# Designing an antibody against a Pseudomonadaceae NADH:ubiquinone oxidoreductase

The target was a Pseudomonadaceae protein annotated as NADH:ubiquinone oxidoreductase, possibly a single domain of it. Its site comprised a helical face with hydrophobic and acidic side chains, together with neighbouring strands and loops.

Target sequence: MRTIRYALILVPFFLLANNPAFAGACLIESDDDQLPIRLCQQNMTIPDNLFHDSFCQPQIPERSFSITEVESCPAGAYGVCVGARTEGVGYQQSIYYYSDADDAKYLQVYCEDVSDGEWQVPAQ

Starting antibody variable domains: VH: QVQLQQSGAELVRPGTSVKMSCKAAGYIFLKRAFGWIKQRPGHGLEWIGDIYLYYDLENYNEKFKVKATLTADTSSVTAYMQLSSLTSEDSAIYYCTRQKKRALYYWGQGTLVTVSA VL: DIVMTQSPSSLAMSVGQKVTLSCKSSQSLLLPFFGQDGLAWYQQKPGQSPKMLVYFASTRASGVPDRFIGSGSGTDFTLTISSVQAEDLADYFCQQYLMFTLTFGAGTKLELK

All structures and effects were computed by comparing modelled interfaces, and none was measured. Numbering runs sequentially along each chain rather than following an antibody scheme. Each candidate was made from the baseline, the best design up to that point, and compared with it.

## The target helix and the loops facing it

The first candidate, heavy-chain Y52->Q with light-chain F33->I, was predicted to weaken binding greatly. The tyrosine had rested on target V109, and the phenylalanine on target I37, L39 and P58. Removing both rings may have cost hydrophobic contact, but the candidate could not be placed reliably, and the starting design remained the baseline.

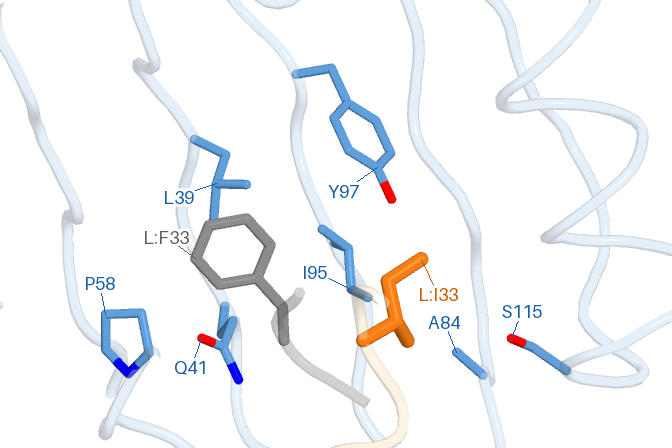
Light-chain F33->I is laid onto the earlier pose near target L39, P58 and I95, with the old side chain gray, the new one orange and target residues blue. Dashes in these pictures mark polar contacts in a single prediction; the text counts only contacts that most of the models share.

Heavy-chain Y55->K/N59->Y/R102->I with light-chain F34->H gave a much poorer predicted binder, again without a dependable pose. Heavy-chain Y55 had packed against target Q108 and V109 and hydrogen-bonded to E112, while heavy-chain R102 had lain across target V109, Y110 and V114. Heavy-chain N59 had hydrogen-bonded to target Y106. Disturbing so much of the helix contact at once was plausibly too costly.

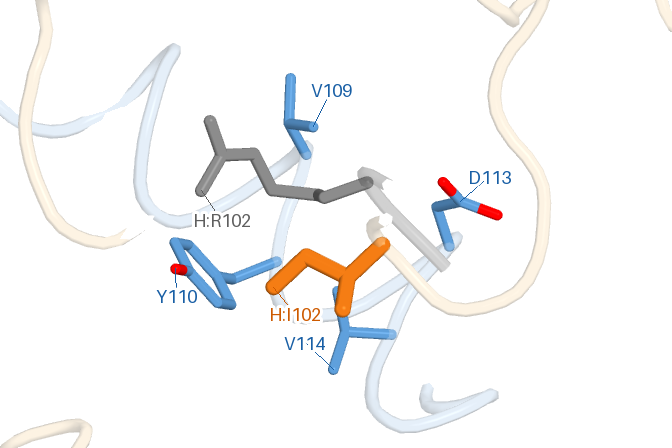
Heavy-chain R102->I is overlaid on the earlier pose beside target V109, Y110, D113 and V114.

With heavy-chain L57->E/K100->Y and light-chain F33->L/F34->N, predicted affinity fell steeply. Heavy-chain L57 had packed on target Y106, a role that a charged glutamate might fill poorly, and the light-chain loop lost aromatic surface. An uncertain placement left the cause unresolved.

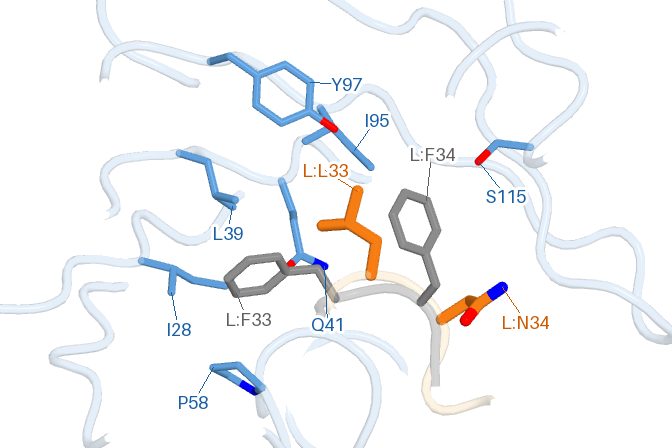
Light-chain F33->L/F34->N is shown near target L39, P58, I95 and S115.

Heavy-chain R32->N/L57->R with light-chain P32->R/Y55->T was expected to hurt badly. Asparagine could not reproduce the salt bridge from heavy-chain R32 to target D113, and arginines replaced nonpolar residues that had met target Y106 and I60. These were only possible causes, since no convincing complex emerged.

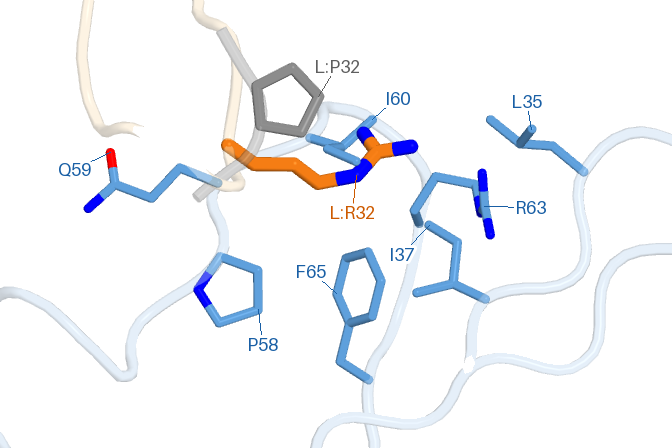
Light-chain P32->R is superimposed on the earlier pose near target P58, Q59 and I60.

## CDR-L1 and its neighbours

Light-chain P32->Y/F34->L/G35->K/Q36->D was predicted to strengthen binding and became the baseline. The tyrosine packed on target P58, whereas proline had met I60, and leucine settled against target S115, which phenylalanine had only grazed. Glycine had made no lasting contact, but lysine packed on target F55 and hydrogen-bonded to S54, using both its long hydrocarbon stem and its polar character. Together these gains apparently outweighed light-chain F33 leaving target I37 and P58.

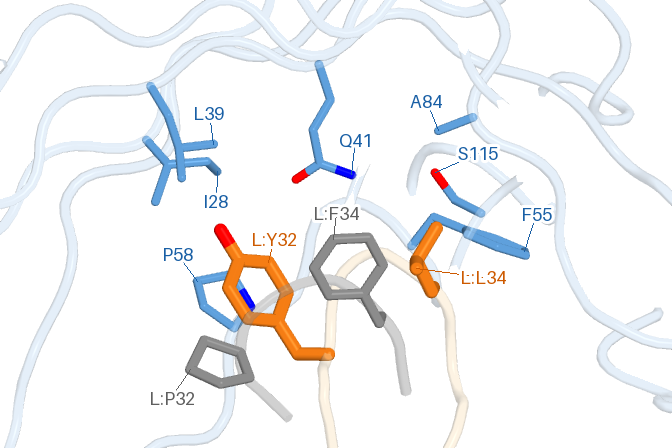
Light-chain F34->L and P32->Y appear with target L39, F55, P58 and S115.

The modelled interface deteriorated sharply with light-chain Y32->F/L34->N/L98->Y/F100->Y. The new phenylalanine actually reached more of the target, including L39, I60 and F65. In CDR-L3, however, the backbone hydrogen bond from position 98 to target Y110 disappeared, and the tyrosine at 100 kept target Y106 but lost V109 and Y110. Heavy-chain packing on the helix also loosened, suggesting that local gains could not offset a disturbed helix contact.

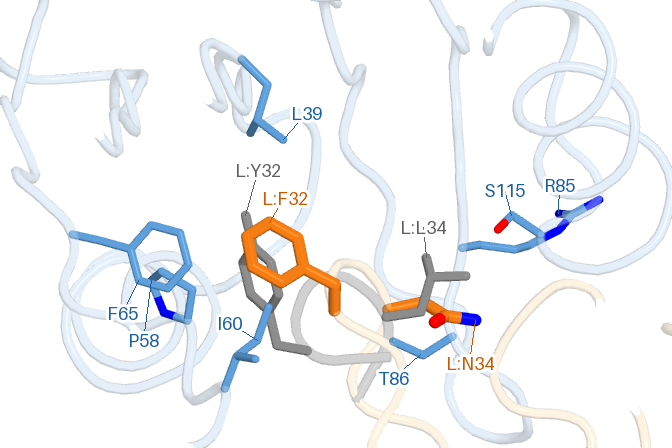
Light-chain Y32->F/L34->N is drawn with target L39, P58, I60, F65 and T86.

Heavy-chain R32->L/Y52->D with light-chain Y32->L/S58->V made a poorer predicted binder. The heavy-chain leucine gave up the salt bridge to target D113, the aspartate lost target V109, and heavy-chain K31 lost its salt bridge to target E112. The light-chain leucine traded target P58 for I60. Removing a positive charge and adding a negative one probably suited the acidic helix poorly, despite new CDR-L1 hydrogen bonds.

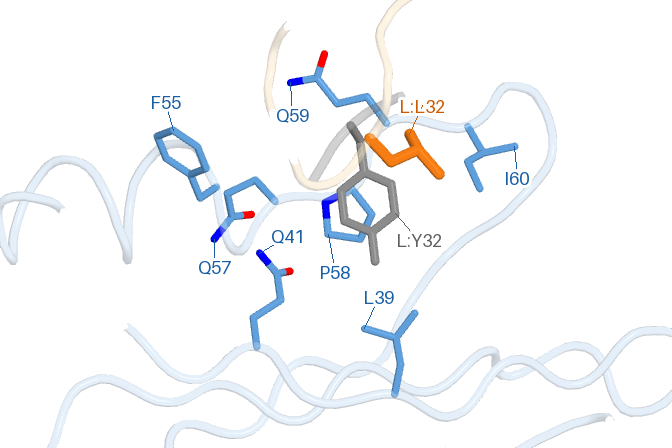
Light-chain Y32->L is shown beside target P58, Q59 and I60.

Predicted affinity dropped a long way with light-chain Y32->H/F100->Y. Histidine retained target P58 and added a hydrogen bond to the backbone of target Q59. The tyrosine again lost target V109 and Y110, and heavy-chain packing loosened as before. That repetition suggested that the added hydroxyl fitted poorly against the helix.

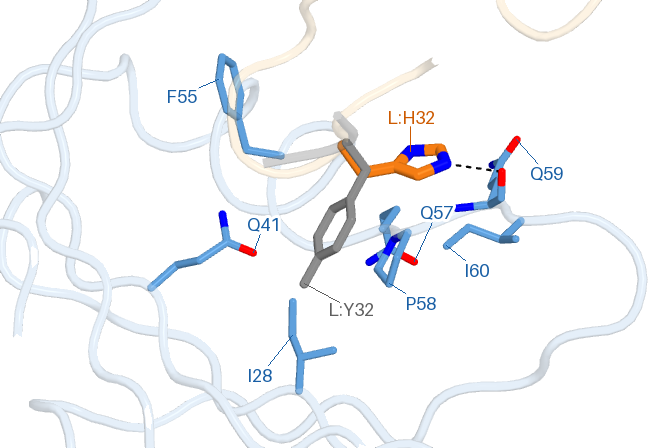
Light-chain Y32->H is pictured with target F55, P58, Q59 and I60.

Light-chain F33->V/G38->S was expected to help, and both mutations were carried forward. Like phenylalanine in the baseline, valine packed on target I95 and made a backbone hydrogen bond to target Q93, so a ring seemed unnecessary in this remodelled loop. Serine made no persistent contact. Light-chain L34 gained a backbone hydrogen bond to target T86, while heavy-chain N59 lost its bond to target Y106. This exchange did not clearly explain the gain.

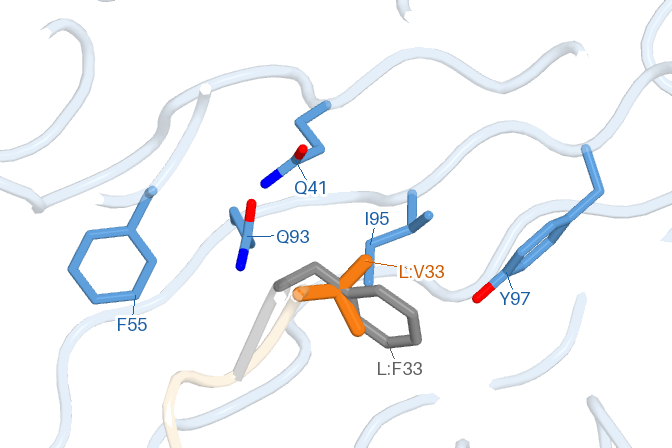
Light-chain F33->V is shown near target Q41, Q93 and I95.

## The helix face from K105 to V114

Heavy-chain Y55->T with light-chain L31->I/L34->I/F100->V was predicted to weaken binding severely. Small side chains replaced the rings on either side of target V109, and isoleucines replaced leucines that had met target Y110 and S115. Lost coverage of the helix was a plausible cause, though no trustworthy pose was available to confirm it.

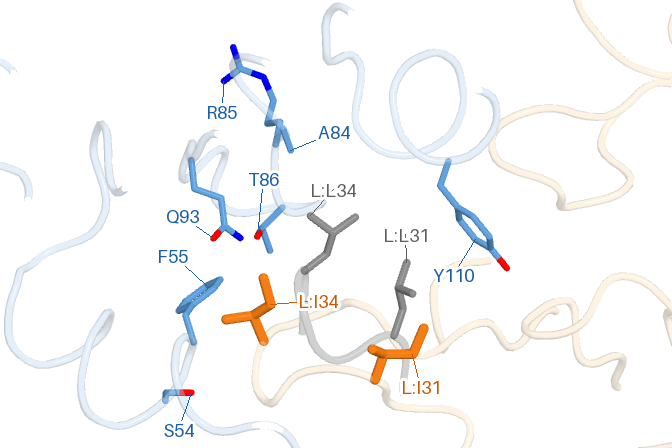
Light-chain L34->I and L31->I are laid onto the earlier pose near target A84, T86 and Y110.

Heavy-chain Y55->H/R102->Y with light-chain D36->E/T59->Y produced a far poorer predicted binder. Histidine kept the contacts with target Q108, V109 and E112 but lost the backbone bond to K105. Tyrosine at heavy-chain 102 held target Y110 and V114 but lost V109 and the bond to D113. The pose shifted, and new contacts with target E87, including those of light-chain Y59, apparently did not compensate.

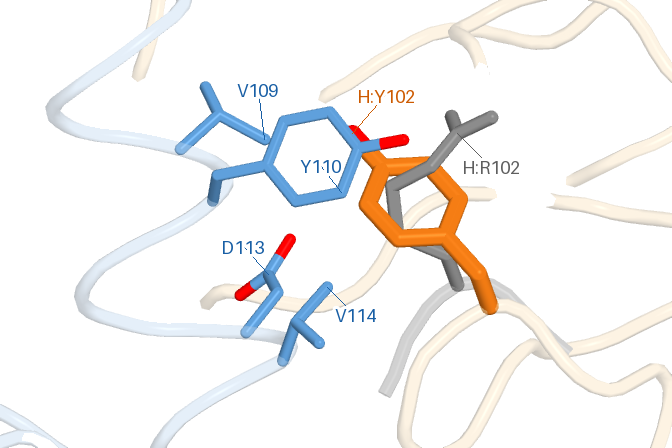
Heavy-chain R102->Y is drawn with target V109, Y110, D113 and V114.

The modelled interface improved with heavy-chain F29->S/Q99->S/Y105->R and light-chain L31->N, which formed the new baseline. Asparagine replaced leucine's packing on target Y110 with a hydrogen bond. Of the mutated heavy-chain residues, only S99 brushed the target, at D113. Heavy-chain R32 and Y52 gained hydrogen bonds to target D113, although some helix packing was lost. Better polar pairing may explain the gain, but no single mutation could be credited.

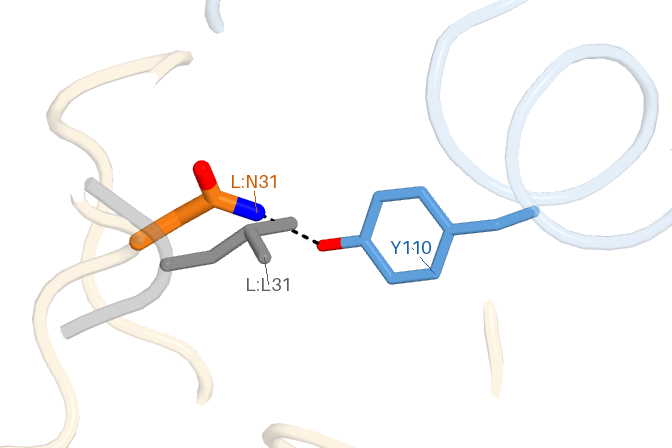
Light-chain L31->N is shown next to target Y110.

For heavy-chain Y52->F with light-chain F100->Y, predicted affinity fell markedly. Without its hydroxyl, the heavy-chain ring kept target V109 but lost its hydrogen bond and packing with D113. The light-chain tyrosine once more retained only target Y106. The two sites appeared to have opposite needs, with a hydroxyl useful beside the aspartate and unwelcome in CDR-L3.

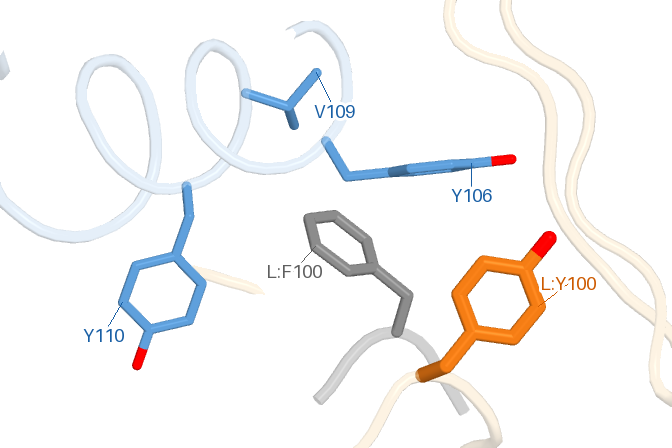
Light-chain F100->Y appears with target Y106, V109 and Y110.

Heavy-chain Y55->R/R102->L was expected to hurt considerably and was not kept. Arginine formed a salt bridge with target E112 but lost the tyrosine's packing on Q108 and E112 and its backbone bond to K105. Leucine added target Y110 to the existing V114 contact, yet heavy-chain Y52 let go of target D113. Complementary charge evidently did not make up for the lost fit.

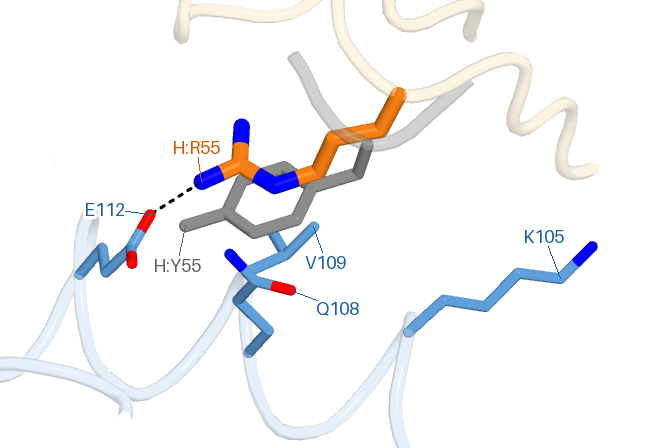
Heavy-chain Y55->R is shown with target K105, Q108, V109 and E112.

## What the predictions favored

The best design was a far better predicted binder than the start, with a confidently modelled interface. It combined heavy-chain F29->S/Q99->S/Y105->R with light-chain L31->N/P32->Y/F33->V/F34->L/G35->K/Q36->D/G38->S.

Final sequences: VH: QVQLQQSGAELVRPGTSVKMSCKAAGYISLKRAFGWIKQRPGHGLEWIGDIYLYYDLENYNEKFKVKATLTADTSSVTAYMQLSSLTSEDSAIYYCTRSKKRALRYWGQGTLVTVSA VL: DIVMTQSPSSLAMSVGQKVTLSCKSSQSLLNYVLKDDSLAWYQQKPGQSPKMLVYFASTRASGVPDRFIGSGSGTDFTLTISSVQAEDLADYFCQQYLMFTLTFGAGTKLELK

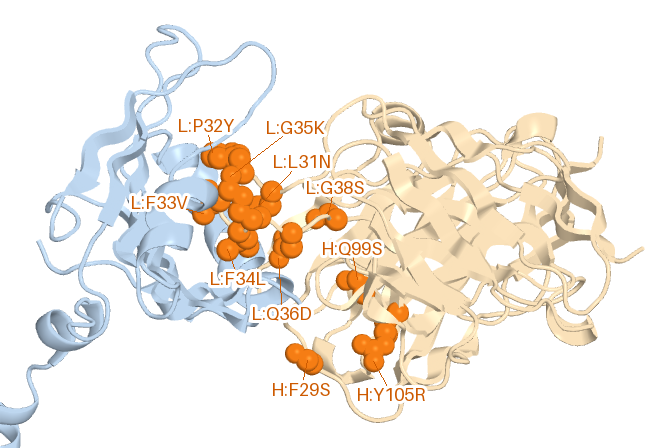
The final complex shows the target in pale blue, the binder in pale orange and side chains that differ from the start as orange spheres.

On the helix, the predictions favored aromatic rings around target V109: tyrosines at heavy-chain 52 and 55, whose hydroxyls could pair with target D113 and E112, and phenylalanine at light-chain 100. Basic side chains at heavy-chain 31, 32 and 101 matched target E112, D113, E87 and D116. Heavy-chain L57 covered target Y106 and heavy-chain R102 met target V114, although the latter was only ever mutated together with heavy-chain Y55.

In light-chain CDR-L1, the favored pattern was a polar N31 at target Y110, an aromatic Y32 over target L39, P58 and I60, and aliphatic V33 and L34 against target I95 and A84. Light-chain K35 reached target S54 and F55, and light-chain D36 bonded to the backbone of target E87.

Because mutations always came in groups, these preferences remained inferences. The most consistent warnings were against tyrosine at light-chain 100, replacing either heavy-chain Y52 or Y55, and removing the positive charge at heavy-chain 32.